Fitting a minibinder to a polar face of a MerR family regulator

The target is a MerR family transcriptional regulator from Lentilactobacillus, possibly just one domain of it. The site mixes arginines, glutamines and acidic residues with a little nonpolar surface. Water already serves polar side chains well, so a binder has to bury what it can without stranding a charge or a hydrogen-bonding group.

Nothing here was measured for binding: the structures and outcomes all come from a structure prediction model.

Target sequence: MAETNSEHRYTLSEFSRIVNLPIPTIHAYERQRIIKAHSSDGSRRIFTDEDVDWVKCLVHLKAAGMSLQDIQEYVAWQDLGDDTIPNRVSLLERTRDEFVKKNQRILQHLQVVDDRIAWYQAKESGEADGSEPFAQYVKDRGHTE

Starting binder, 69 residues with two main helices: SSAFANRSSSPRTRRLIQDLFPRWRRLTPRFDAAAAEVGEDDEAYYEILRAVDAAYPIFLRRLRRAARQ

A model of the two together, with the target as the first chain:
Amino acid sequence: MAETNSEHRYTLSEFSRIVNLPIPTIHAYERQRIIKAHSSDGSRRIFTDEDVDWVKCLVHLKAAGMSLQDIQEYVAWQDLGDDTIPNRVSLLERTRDEFVKKNQRILQHLQVVDDRIAWYQAKESGEADGSEPFAQYVKDRGHTE
Amino acid sequence: SSAFANRSSSPRTRRLIQDLFPRWRRLTPRFDAAAAEVGEDDEAYYEILRAVDAAYPIFLRRLRRAARQ
């Protein structure tokens, strides 16, 4: 069948292992319509490479801060067809903007850790004045805590 | 890049769309309870998924209507 030229078919167990999700989680996503139910013809549940790609994307969207409701909205727009591409873009733009704000905060925390590492390394090497307080070290480099 | 101005961007349209999801989610406890009752019966579980699929077009029609307002 032409549909199988570029697609592999997976059982539920194979799919669970490939996408690294427990089977109960996959079941919950099916009931929530985040993952489409397959095999309405009475055969075993079959998953495709498209389903694998979607779950990989879903993991990233969740990590970027999309709520369950946001993901359900995204899927619903997809199911309504190409006329809703602008709606999907708006949703993703909002997700991106909030994620950027969150990461800016995280990067600030990381800079404090990196500054502590560099401060101690400079003390160890003898290349910097060992008496300089950390707060002054940070201030001299234009960083803030 | 082109600026998107779509109706789902407005605060009012956004709120209408957001209000649909609690309505859809009110079906979830019913499906979850049914799933817990069937245990490992795969055919009974498929019936639950068919019920989800039967309810879904109603939600999609409401979503489309809200987006066009």

Each trial alters the template, meaning the best design so far, and is compared with it. Changed positions always belong to the binder, and the residues they touch belong to the target.

The first trial changes Y to K at position 56 and L to A at position 60, both in the second helix. Y56 rests on the target's R33 and hydrogen bonds to D79, while L60 covers A76, D79 and L80. The modelled interface deteriorates sharply, leaving no reliable pose. Losing both a ring and a leucine probably strips away too much buried surface.

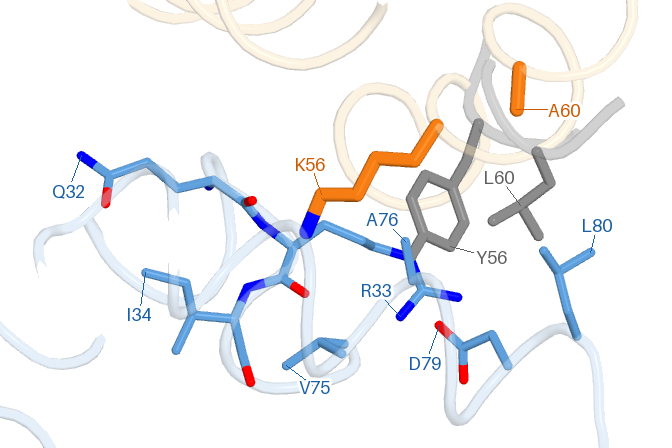
Y to K at 56 and L to A at 60, overlaid on the template's pose near R33, D79 and L80, with old side chains gray, new ones orange and target residues blue. These views use one predicted model apiece and draw its polar contacts as dashes; the text goes by what most predictions agree on, which may be fewer bonds.

Next come F to L at position 21 and I to L at position 48. F21, in the first helix, lies against the target's Q69, Q72 and E73, whereas I48 only grazes R31. Predicted affinity falls steeply, and the binder's placement becomes uncertain. Leucine may cover those long polar side chains less well than a flat ring.

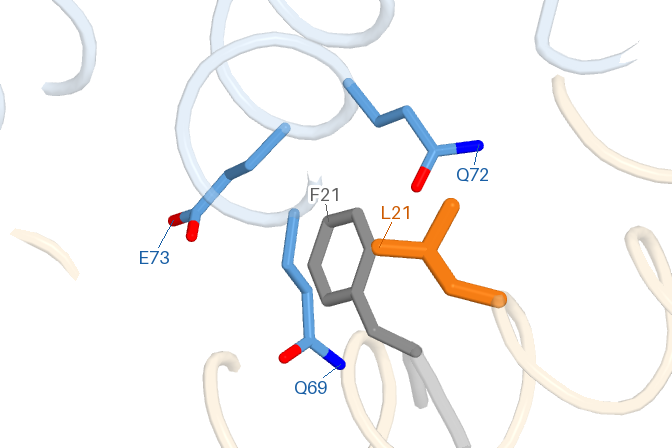
F to L at 21, beside the target's Q69, Q72 and E73.

Trial 3 changes F to T at position 21 and W to T at position 24, where the tryptophan skims the target's Q32, R33 and Q72. This is expected to hurt badly, and no dependable complex emerges. Threonine is small and a poor helix former, so both packing and fold could suffer.

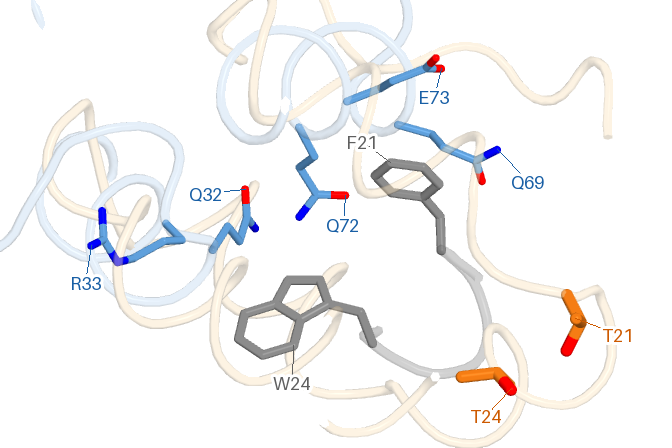
F to T at 21 and W to T at 24, overlaid on the template's pose near R33, Q69 and Q72.

Trial 4 pairs R to I at position 50 with F to S at position 59. R50 brushes the target's S40, and F59 sits on A76. The modelled interface deteriorates so far that the pose is in doubt. A plausible cause is that serine leaves the nonpolar A76 uncovered.

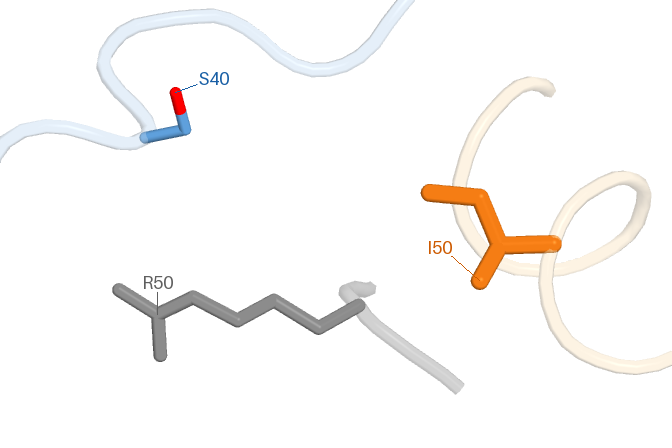
R to I at 50, overlaid on the template's pose near S40.

The target's Q69 hydrogen bonds with the binder's Q18 and R25. Trial 5 changes Q to A at position 18 and R to F at position 25. Predicted affinity drops heavily, with no convincing pose. Neither new side chain can hydrogen bond, which may leave Q69 unsatisfied.

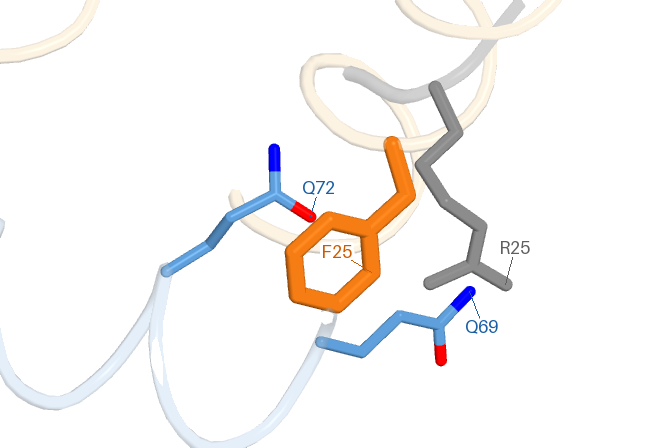
R to F at 25, beside the target's Q69 and Q72.

Trial 6 changes L to I at position 49, which touches the target's E30, and A to L at position 67, which touches W77. Predicted affinity holds about level, and the template stays. Both new residues keep those partners, suggesting that similar chemistry is tolerated. Elsewhere, the binder's F21 gains A76 and W77, while its R14 loses a salt bridge to E73 and leaves the like-charged R94.

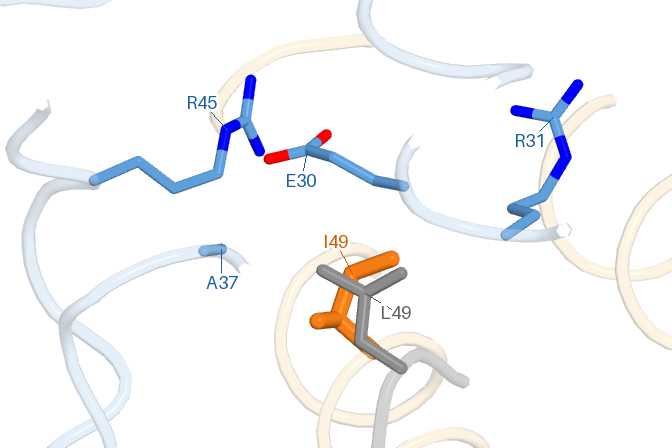
L to I at 49, among the target's E30, R31 and R45.

In trial 7, D to W at position 42 accompanies R to E at position 64. D42 has no lasting partner, and R64 leans on the target's L80. The pair is expected to hurt greatly, and the model cannot place the binder reliably. Glutamate may be repelled by the target's nearby D79, though the added tryptophan could also be responsible.

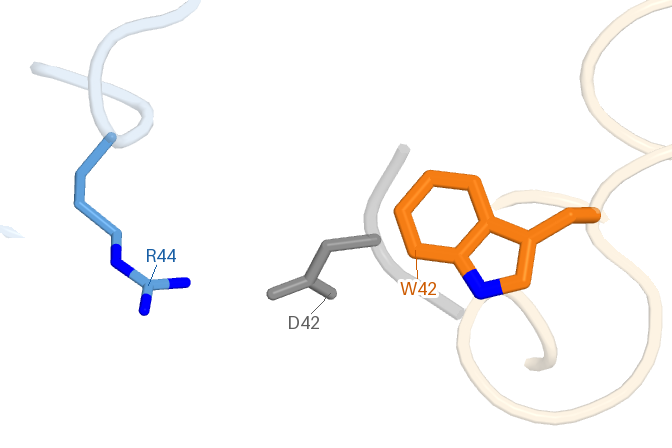
D to W at 42, overlaid on the template's pose near R44.

Trial 8 makes F to Y at position 21, over the target's Q69, Q72 and E73, and L to V at position 49, against E30. Predicted affinity plunges and the pose is unresolved. Tyrosine's hydroxyl might not fit, or valine might be too short.

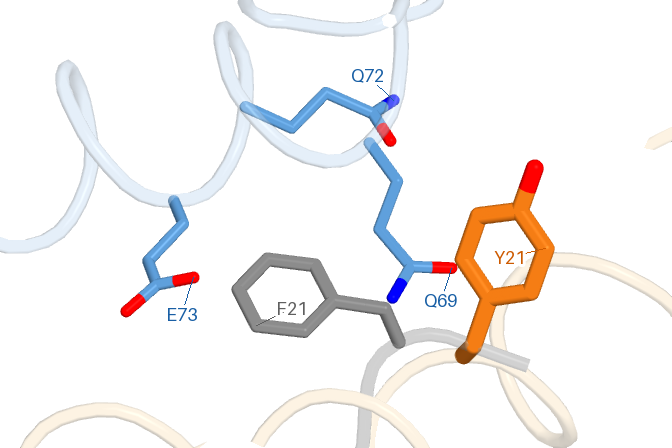
F to Y at 21, overlaid on the template's pose near Q69, Q72 and E73.

Trial 9 changes D to Q at position 32, the salt-bridge partner of the target's R31, and L to M at position 60, over A76, D79 and L80. The modelled interface deteriorates severely, with no trustworthy pose. Glutamine cannot balance the arginine's charge, and flexible methionine may pack less snugly.

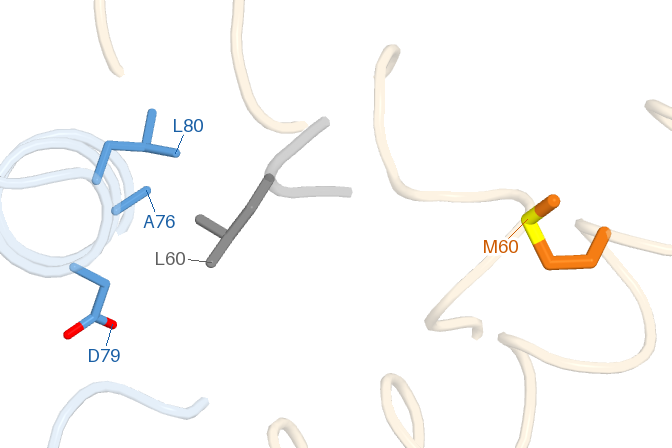
L to M at 60, overlaid on the template's pose near A76, D79 and L80.

Then come F to W at position 4, a loop residue without a regular partner, and L to F at position 49, against the target's E30. A large fall in predicted affinity follows, and the placement is unreliable. A ring at 49 may be too bulky.

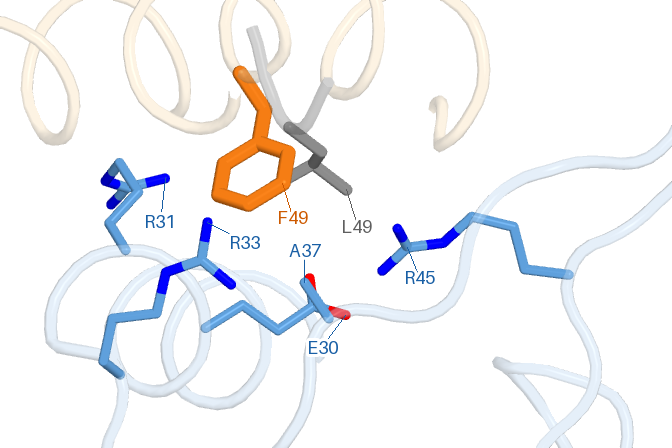
L to F at 49, among the target's E30, R33 and R45.

Trial 11 returns to F to Y at position 21, by the target's Q69, Q72 and E73, now with R to W at position 64, on L80. These are expected to hurt a great deal, again without a firm pose. Sharing the tyrosine with trial 8 casts suspicion on its hydroxyl, although neither trial isolates it.

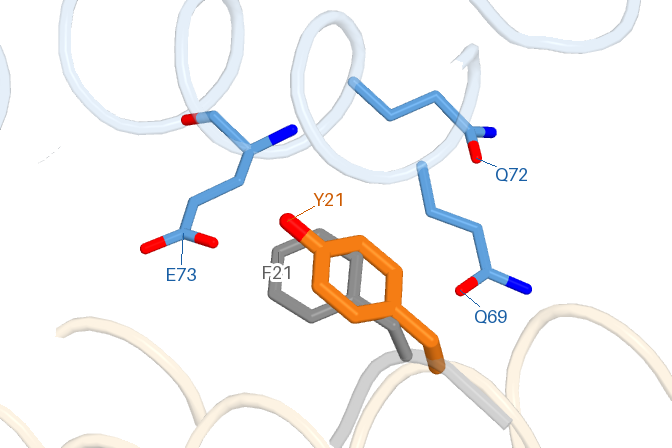
F to Y at 21, beside the target's Q69, Q72 and E73.

Trial 12 changes F to V at position 59 and R to M at position 64, which meet the target's A76 and L80 respectively. The modelled interface deteriorates drastically and no clear pose remains. Valine is nonpolar, but perhaps lacks the reach to cover A76.

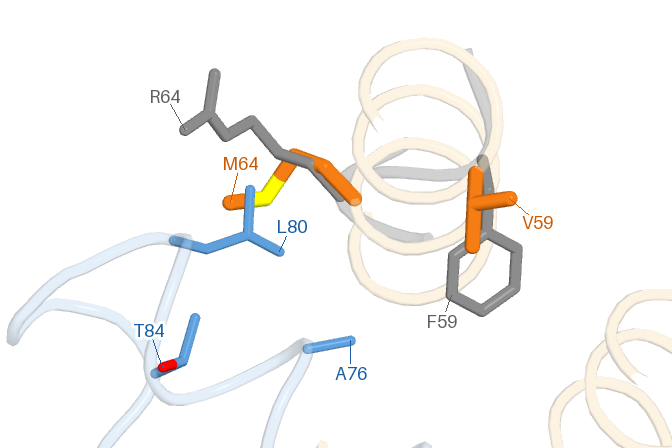
F to V at 59 and R to M at 64, near the target's A76 and L80.

Trial 13 combines P to S at position 22, which grazes the target's Q69, with D to E at position 53, which forms a salt bridge with R33. Predicted affinity rises, and this becomes the template. S22 has no consistent partner, and E53 only brushes R33. The binder's F21 and R14 gain and lose the same contacts as in trial 6, which brought no benefit, so contacts do not explain the result. Removing a proline may steady the first helix.

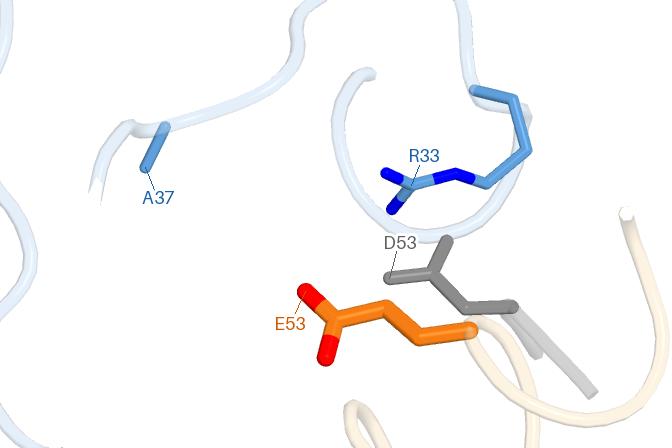
D to E at 53, beside the target's R33 and A37.

In this template, F21 lies on the target's E73, A76 and W77, and R25 rests on Q69. Trial 14 changes F to L at position 21 and R to N at position 25. Predicted affinity falls. N25 hydrogen bonds to Q69 and Q72, but L21 touches only Q69 and E73. The new bonds apparently do not repay the lost cover on A76 and W77.

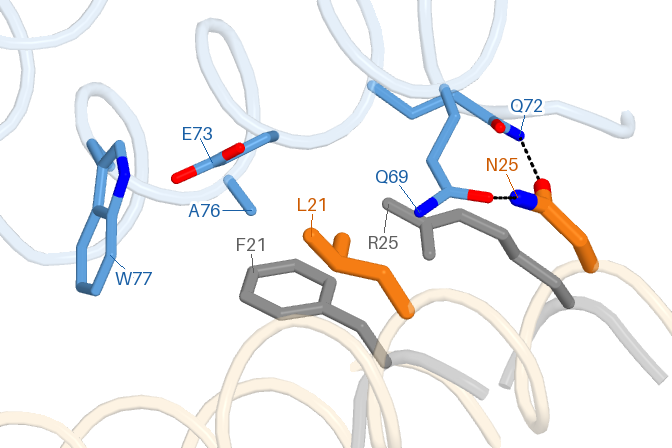
F to L at 21 and R to N at 25, near the target's Q69, Q72, A76 and W77.

Trial 15 makes L to K at position 49, against the target's E30, and Y to Q at position 56, which contacts R33 and K36 and hydrogen bonds to D79. The modelled interface deteriorates sharply, leaving the pose uncertain. Lysine may be unwelcome among the target's arginines, and glutamine lacks tyrosine's broad face.

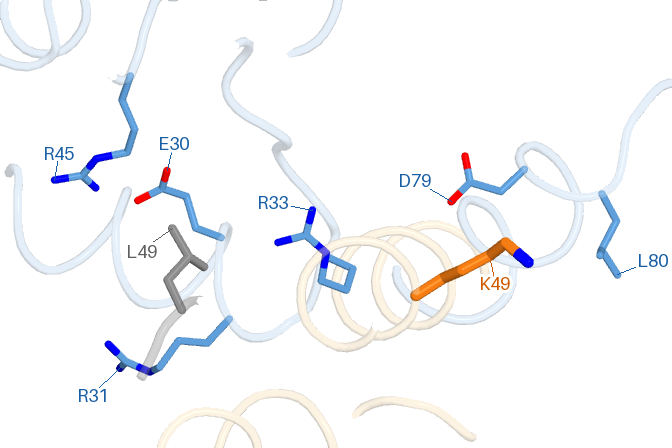
L to K at 49, overlaid on the template's pose near E30, R31, R33 and R45.

Trial 16 changes S to Y at position 9, a loop residue with no stable partner, and R to F at position 25, on the target's Q69. The modelled interface improves, and both changes enter the template. Y9 hydrogen bonds to N87, and F25 spreads over Q69 and Q72. The binder's T28 and Y45 also gain hydrogen bonds to Q72 and R31 respectively. Either ring may help by extending the interface. F25 also appeared in trial 5, so its effect seems to depend on the accompanying residues.

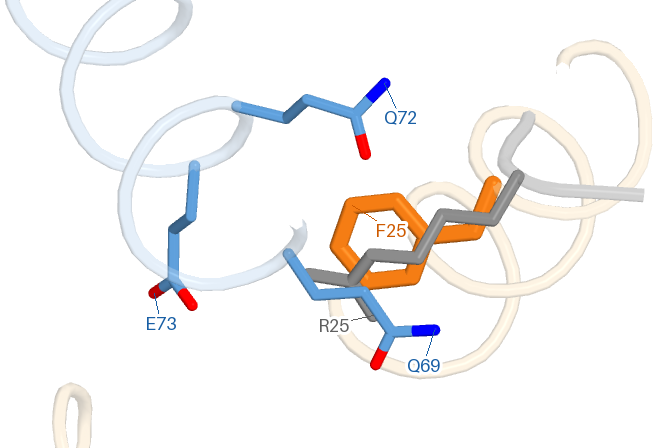
R to F at 25, beside the target's Q69, Q72 and E73.

Trial 17 changes F to M at position 59, on the target's A76, and R to H at position 64, on L80. Predicted affinity falls a long way. H64 still meets L80, but M59 hardly reaches A76. As with serine and valine, the missing ring is a likely cause.

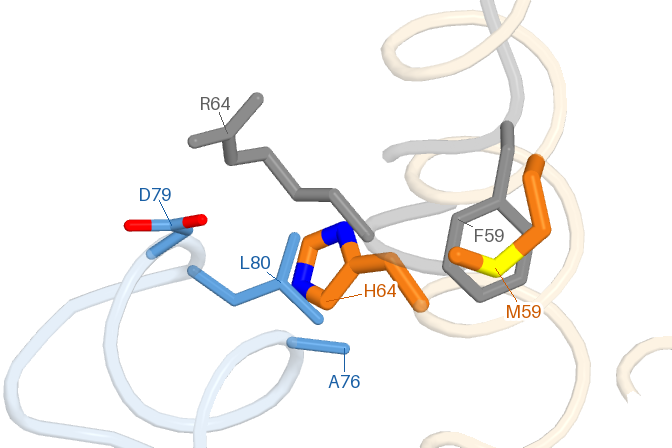
F to M at 59 and R to H at 64, near the target's A76, D79 and L80.

Trial 18 makes F to N at position 25, over the target's Q69 and Q72, and R to Y at position 64, on L80. The combination is expected to hurt. Y64 keeps L80 and Y9 adds packing on N87, but N25 touches only Q69. The hydrogen bonds from the binder's T28 to Q72 and Y45 to R31 disappear, as does W24's contact with R33. The ring at 25 may have helped seat the first helix.

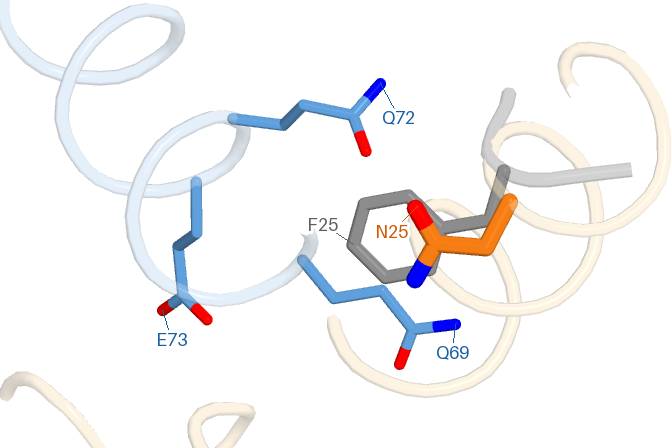
F to N at 25, beside the target's Q69, Q72 and E73.

The best design overall comes from trial 16 and carries Y9, S22, F25 and E53. Its modelled interface is confident and far better than the starting one.

Final sequence: SSAFANRSYSPRTRRLIQDLFSRWFRLTPRFDAAAAEVGEDDEAYYEILRAVEAAYPIFLRRLRRAARQ

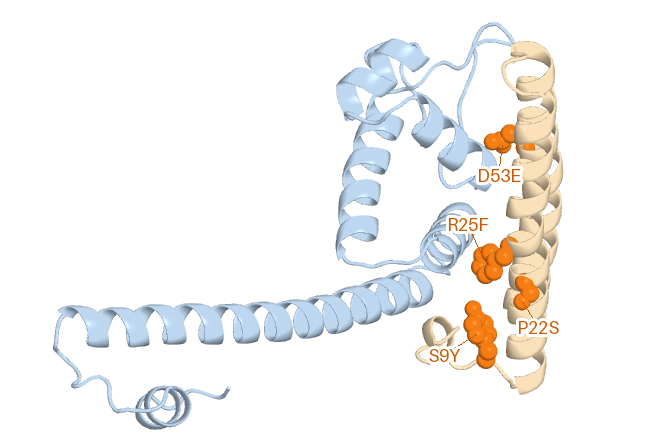
The final complex, with the target pale blue, the binder pale orange and the changed side chains as orange spheres.

Because changes came in pairs, the lessons for single positions are inferences. The predictions favor nonpolar cover for the target's A76, W77 and L80, supplied by the binder's F21, F59, L60 and L63, with arginine kept at 64. They favor rings against long polar side chains: F25 on the target's Q69 and Q72, and Y56 on R33 with a hydrogen bond to D79. Position 49 appears to suit leucine or isoleucine.

Around that packing, the favored design pairs its acidic D32 and E53 with the target's R31 and R33, and adds hydrogen bonds from Y9 to N87, T28 to Q72 and Y45 to R31. The predictions argue against shrinking the rings at 21, 56 and 59, adding a hydroxyl at 21, neutralizing 32, or putting bulk or positive charge at 49, and possibly against proline at 22.